# Nanobody variants against a Rhodobacterales mannose-6-phosphate isomerase-like protein

The target was the mannose-6-phosphate isomerase/mannose-1-phosphate guanylyl transferase-like protein from Rhodobacterales.

Target sequence, possibly a single domain: MSTKATRAPNRPPVLIRAGDGAHRNGPWSGSVSSKALGTDTFVLFARFDEVGSGPVLHVHPYDEIFVVKSGRAIFTVGGETFEAGEGDVAMAPANTPHKFKNLGPGPLYTMDIHLNGEWIQTDLYDPDAG

Starting nanobody, numbered sequentially along the chain: EVQLVESGGGVVQPGGSLRLSCAASGFILSYSTMYWYRQAAGIERELIASIRRKNKTDYVKSVKGRFTISRDNSENTMYLQMNSLRAEDTGLYYCAKENYNFDGVFPGFEDIIGYWGQGTLVTVSS

Folding the sequences together gives this model.
Amino acid sequence: MSTKATRAPNRPPVLIRAGDGAHRNGPWSGSVSSKALGTDTFVLFARFDEVGSGPVLHVHPYDEIFVVKSGRAIFTVGGETFEAGEGDVAMAPANTPHKFKNLGPGPLYTMDIHLNGEWIQTDLYDPDAG
Amino acid sequence: EVQLVESGGGVVQPGGSLRLSCAASGFILSYSTMYWYRQAAGIERELIASIRRKNKTDYVKSVKGRFTISRDNSENTMYLQMNSLRAEDTGLYYCAKENYNFDGVFPGFEDIIGYWGQGTLVTVSS
Repeated sequence: MSTKATRAPNRPPVLIRAGDGAHRNGPWSGSVSSKALGTDTFVLFARFDEVGSGPVLHVHPYDEIFVVKSGRAIFTVGGETFEAGEGDVAMAPANTPHKFKNLGPGPLYTMDIHLNGEWIQTDLYDPDAG
Repeated sequence: EVQLVESGGGVVQPGGSLRLSCAASGFILSYSTMYWYRQAAGIERELIASIRRKNKTDYVKSVKGRFTISRDNSENTMYLQMNSLRAEDTGLYYCAKENYNFDGVFPGFEDIIGYWGQGTLVTVSS
């Protein structure tokens, strides 16, 4: 145990109710900002009702973590392609092009966790978009 | 760098028409969900129309049937055709792009909007 450890100033713990986060804009459609959480991370709660829907190929200068809450997805990350289902976790490293799509047959629900206090995104050419 | 530049605002009489343009740069317009918002004096900005991939469009009730959102992906430009204008349509009109392109639900919340234009003024007066 270090007697010289300095704790950061006390930050209050945070609870954000589903109605103010995950369900703010309808079922599983919302976000929780880094300001609201008090840390350098924000969370998107994304719902994709249509088979084939999802973000186009893009990149962030930070890591992004995806949790599949329910449904089935196909991810493309840095040239690798993999399917994911309920409970699976995927990670796209910083500066690594990635995308995902709802494989169906039902809706896809994800939590997209950006390991940064600010949303920074560059969309790339994606021949599947259109 | 993402930039959005609106143009085409002006003064028109009730019942008239205007066509607004939003010139986009720094991203591929056809991949994005794009919006038109407006703001009357003393009122919060309100969403009026959106366009998603494959030109799926949505409108609020107050403009549906009178306004048409469209885009020309070869010009990287979005448009708002406004017909049958009324005095209550007076305001500053903004184009907007969401940060993370969701191809799902109609967005009605500003906390996912990452980029705004500077606005173009529309005045409907006799």

All structures and binding outcomes described here were computed predictions, and none was measured experimentally.

## The far end of CDR3

The first variant, F109D, was predicted to leave binding about unchanged from the starting design, which remained the reference. In the binder's CDR3, Phe109 had rested against target Asn25, whereas aspartate formed a salt bridge with target Arg24 and a hydrogen bond to Ser31. Polar contacts apparently compensated for the lost ring.

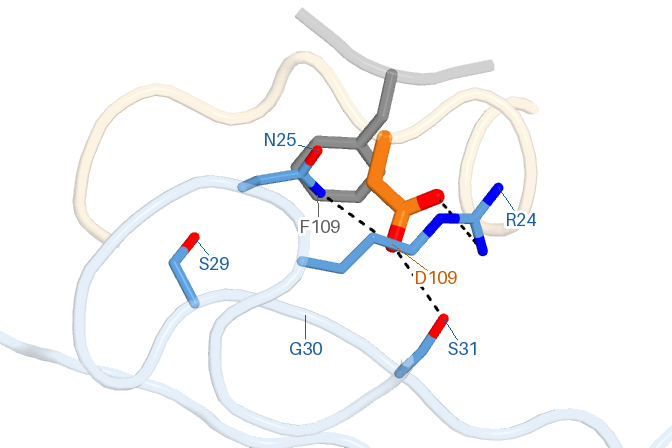
F109D near target Arg24, Asn25 and Ser31, with the old side chain gray, the new one orange and target residues blue. Only one of the repeated predictions is pictured each time, with dashes for its possible hydrogen bonds; the discussion ignores those that don't recur across predictions.

F109W was likewise predicted to be harmless, and was not kept. Tryptophan only grazed target Asn25 and Ser31, so its larger ring seemed to find no extra surface to cover.

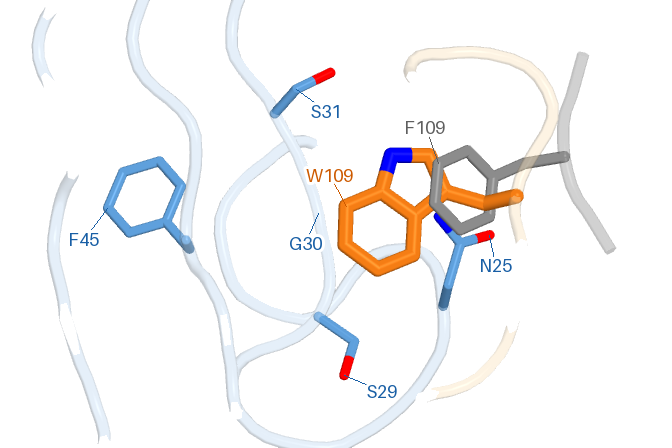
F109W beside target Asn25 and Ser31.

The nearby mutation D111Y gave neither a better nor a poorer predicted binder, and the reference stood. Aspartate had brushed target Arg24 and Ser31, while tyrosine lay against Ser33. Binder Phe109 lost its contact with target Asn25, possibly cancelling any gain.

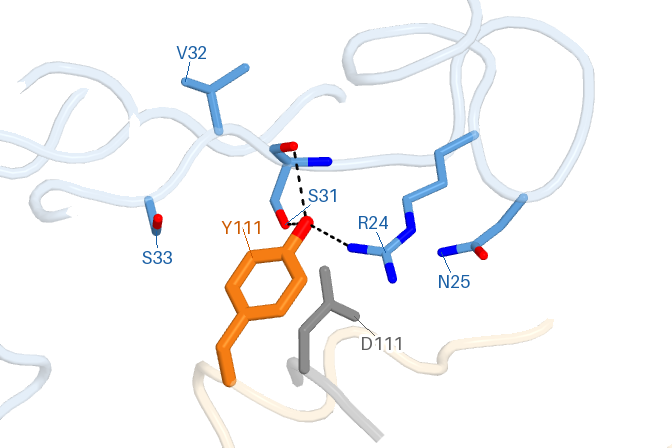
D111Y with target Arg24, Ser31 and Ser33.

## CDR2 and CDR3 around target Gly54 to Val56

In CDR2, R53E was predicted to impair binding and was discarded. Arginine had hydrogen-bonded to the backbone of target Gly54 and leaned on Val56. The variant could not be placed reliably, but glutamate cannot ordinarily donate a hydrogen bond, and its charge may have suited this acidic target poorly.

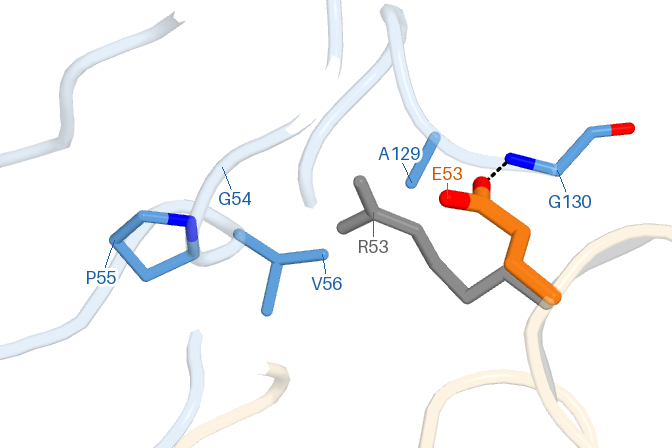
R53E near target Gly54, Pro55 and Val56.

N101S, in CDR3, was predicted to stabilize the complex greatly and became the reference. Asparagine had hydrogen-bonded to target Asp123. With serine the pose shifted: the residue nestled against target Pro55 and Val56, hydrogen-bonded to the Val56 backbone, and used its own backbone to bond with Gln121 and Asp123. Binder Asp103 gained a hydrogen bond to the target Gly54 backbone and binder Phe109 reached target Ser31, although binder Asn99 left target Trp119. The shorter polar side chain probably let the loop sit more closely.

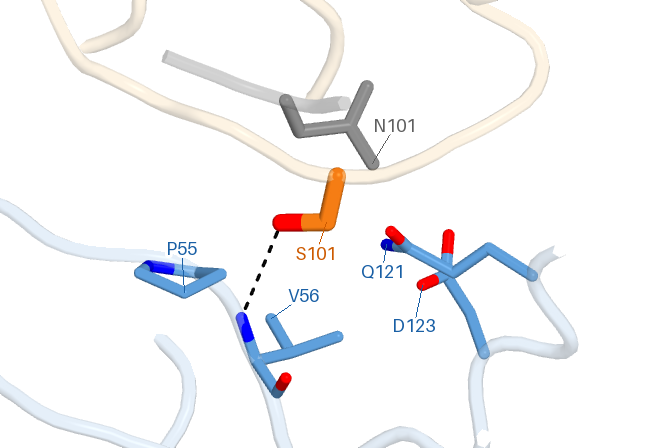
N101S among target Pro55, Val56, Gln121 and Asp123.

Together, the CDR3 mutations Y100G and V105I were predicted to make little difference, and this variant was set aside. Binder Tyr100 had lain along target Trp119, Ile120 and Gln121 and bonded to the Trp119 backbone, whereas glycine made only glancing contact. Ile105 preserved valine's packing and backbone pairing with target Arg47, adding contact with Asp49 and a backbone hydrogen bond to Ser29. Binder Tyr31 and Asn99 gained contacts while Ser101 lost some, suggesting an even trade.

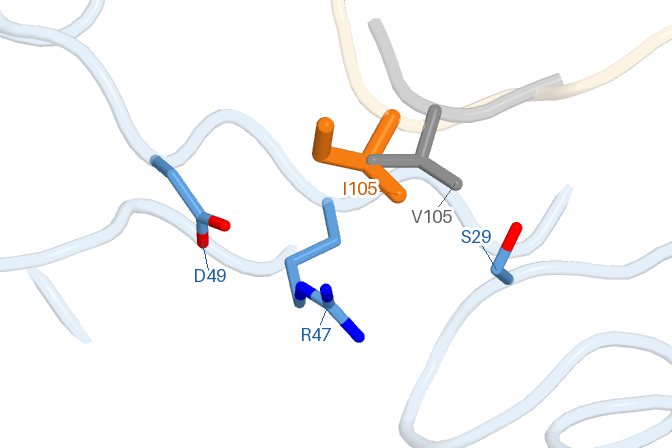
V105I beside target Ser29, Arg47 and Asp49.

R53G produced a far poorer predicted binder and was rejected. In this reference, arginine only skimmed target Gly54, Val56 and Gly130. Glycine held no persistent contact, and binder Ser101 came away from target Pro55. These small losses did not explain so large an effect.

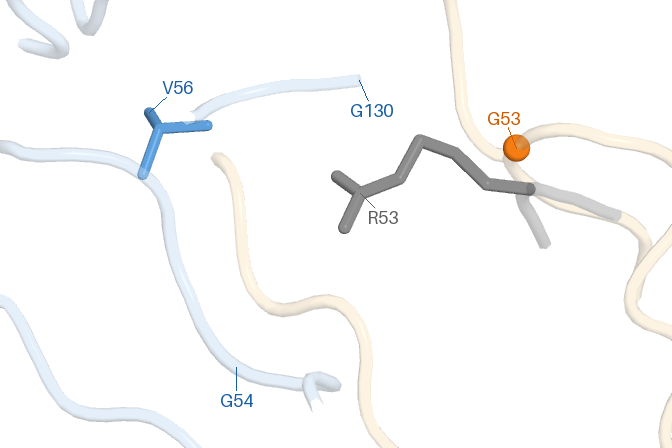
R53G with target Gly54, Val56 and Gly130.

## The length of CDR3 and the adjoining CDR2

Combining Y100G with F109D was predicted to improve binding, and both mutations entered the reference. Glycine again gave up the tyrosine's contacts. Binder Phe109, which by now lay against target Ser31, Ser33, Phe42 and Trp119, gave way to an aspartate that formed a salt bridge with Arg24 and a hydrogen bond to Asn25. In CDR1, Tyr31 gained contact with target Val56 and Asp126, while binder Ser101 lost its hold on target Pro55, Gln121 and Asp123. Neither mutation had been tested alone in this background, so neither could take the credit.

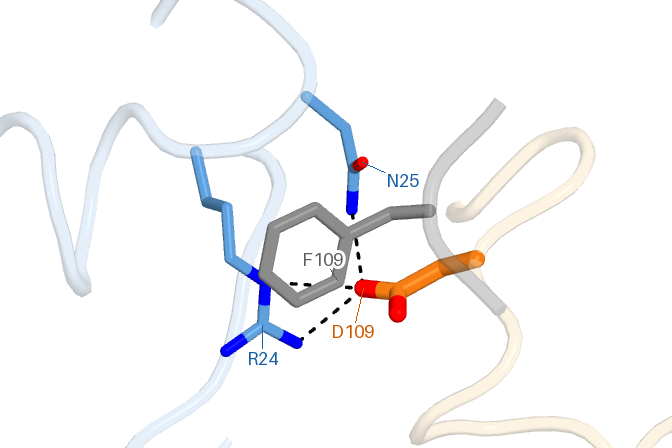
F109D near target Arg24 and Asn25, with the old binder laid onto the new pose.

The next CDR3 pair, F102I and F106M, was predicted to be harmful and was dropped. Binder Phe102 had filled a hydrophobic patch of target Leu44, Phe48, Pro55 and Trp119, of which isoleucine reached only Phe48 and Trp119. Binder Phe106 had covered target Ser29, Gly30, Phe45 and Ala46, but methionine scarcely met Ser29. Losing either broad aromatic ring could have accounted for the decline.

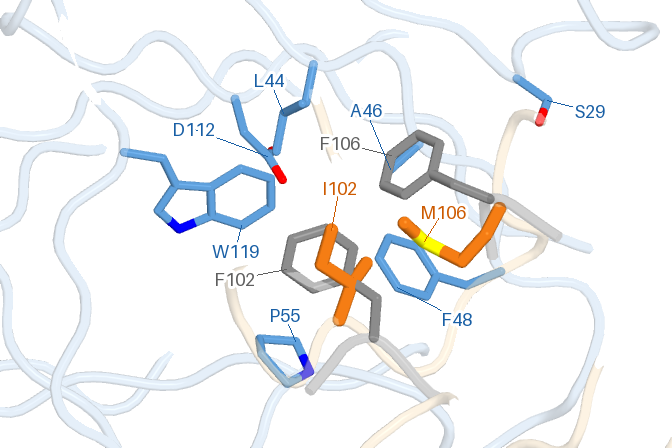
F102I and F106M with target Ser29, Leu44, Phe48 and Trp119.

R53K, in CDR2, was predicted to be helpful and was carried forward. Lysine kept arginine's hydrogen bond to the target Gly54 backbone, so the visible differences lay elsewhere. Binder Ser101 recovered its contacts with target Pro55, Gln121 and Asp123, while binder Phe106 and Asp109 left target Ala46 and Asn25, respectively. A slimmer cation may have preserved the bond while allowing CDR3 to settle.

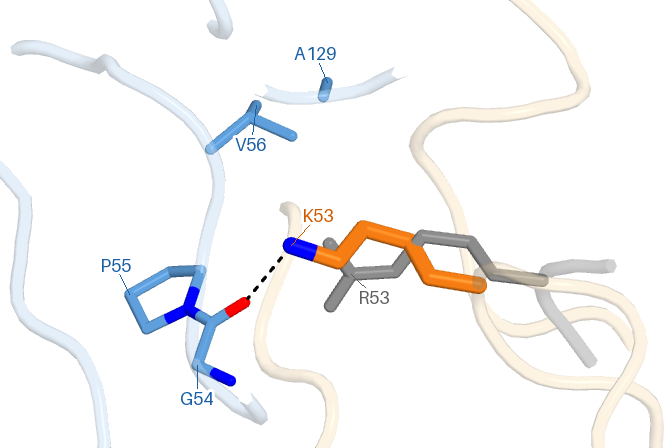
R53K beside target Gly54, Pro55 and Val56.

A variant carrying D103S and F106V in CDR3 was predicted to destabilize the complex severely and was not retained. Serine kept aspartate's hydrogen bond to the target Gly54 backbone but lost its packing against Ser53 and Gly54. The backbone of binder Phe106 had bonded to target Asn25 and Ser29, which valine hardly reached. The salt bridge from binder Arg52 to target Glu50 also disappeared, as did the backbone pairing of binder Val105 with target Arg47. The disturbance was therefore broad, although it could not be assigned to either mutation.

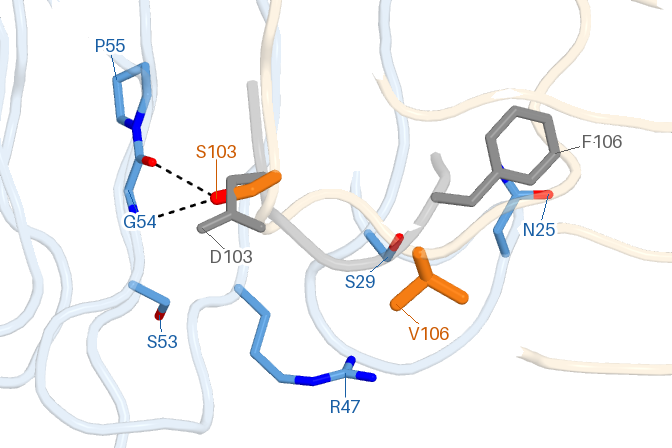
D103S and F106V with target Asn25, Ser29, Ser53 and Gly54.

K56Y in CDR2 and P107Q in CDR3 were jointly predicted to be harmless, leaving the reference unchanged. Tyrosine rested on target Glu50, which lysine had only brushed. Glutamine exchanged proline's packing against target Gly30 and Leu44 for contact and a hydrogen bond with Ser29. Binder Lys53 and Val105 gained packing while Phe102 lost touch with target Phe48, and the changes appeared to balance.

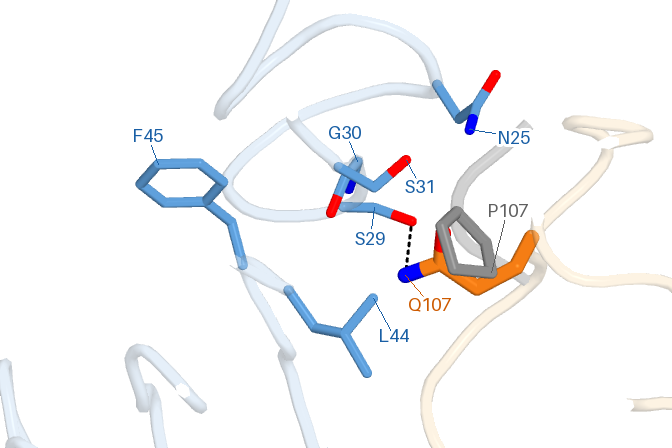
P107Q near target Ser29, Gly30 and Leu44.

## The surfaces beside target Trp119 and Gly54

G100I was predicted to impair binding sharply, so glycine stayed. This CDR3 residue had sat lightly against target Trp119, Gln121 and Asp123, and no dependable pose emerged for isoleucine. Since earlier references had accommodated tyrosine, size alone seemed an incomplete explanation. Branching close to the backbone may have hindered the loop's conformation.

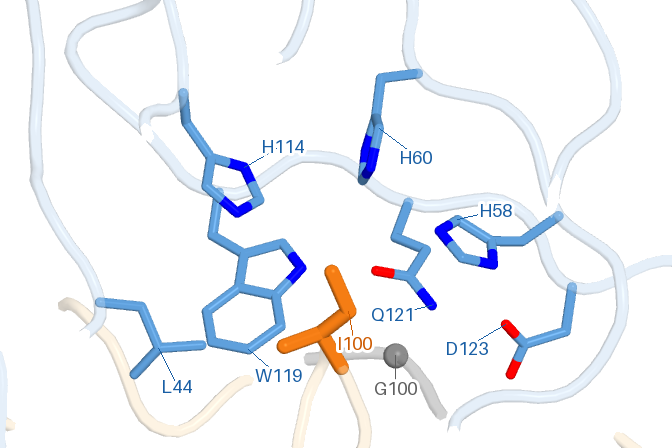
G100I near target Trp119, Gln121 and Asp123, with the variant laid onto the earlier design's pose.

With K53F, the nanobody became a much poorer predicted binder, and lysine was retained. Phenylalanine lost the hydrogen bond to target Gly54 and found no lasting contact in its place. Binder Arg52 also lost its salt bridge, and Ser101 loosened. Taken with the glutamate and glycine variants, this suggested that the position needed a long, positively charged hydrogen-bond donor.

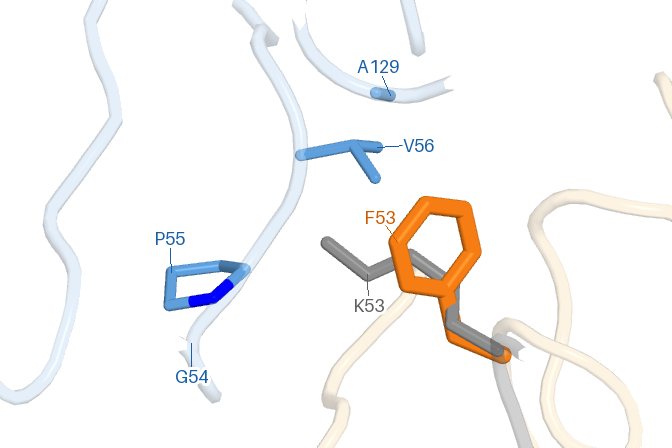
K53F beside target Gly54, Pro55 and Val56.

The CDR3 charge reversal D103K was predicted to be very harmful and was rejected. Aspartate had fitted against target Ser53 and Gly54, bonding to the Gly54 backbone, whereas the lysine variant could not be positioned with confidence. Its longer side chain, which cannot accept a hydrogen bond when charged, plausibly failed to fit this target loop.

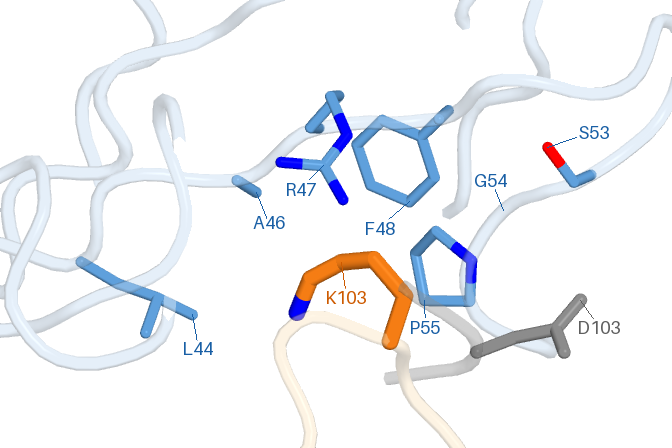
D103K with target Phe48, Ser53 and Gly54.

## The interface as a whole

The best design carried R53K, Y100G, N101S and F109D. It was a far better predicted binder than the starting nanobody, although its interface was modelled with only moderate confidence.

Final sequence: EVQLVESGGGVVQPGGSLRLSCAASGFILSYSTMYWYRQAAGIERELIASIRKKNKTDYVKSVKGRFTISRDNSENTMYLQMNSLRAEDTGLYYCAKENGSFDGVFPGDEDIIGYWGQGTLVTVSS

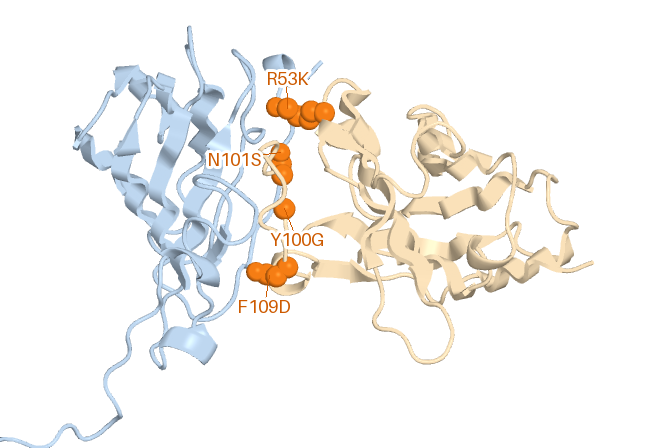
The final complex, with the target pale blue, the binder pale orange and side chains that differ from the start as orange spheres.

The predictions favored a binder that closely followed target Ser53 to Val56. This meant a small polar serine at binder position 101, aspartate at 103, and a flexible cation at 53, where lysine surpassed arginine. Binder Phe102 covered the hydrophobic patch around target Leu44, Phe48 and Trp119, and keeping it alongside Phe106 was favored, although both were changed only in paired mutations. Glycine at 100 and aspartate at 109, facing target Arg24, were favored as a combination. Binder Tyr31 and Arg52 supplied further contacts but were never varied.

Substitutions at binder positions 56, 105, 107 and 111 appeared tolerated without benefit. The predictions argued against acidic, aromatic or absent side chains at 53, isoleucine at 100 and lysine at 103.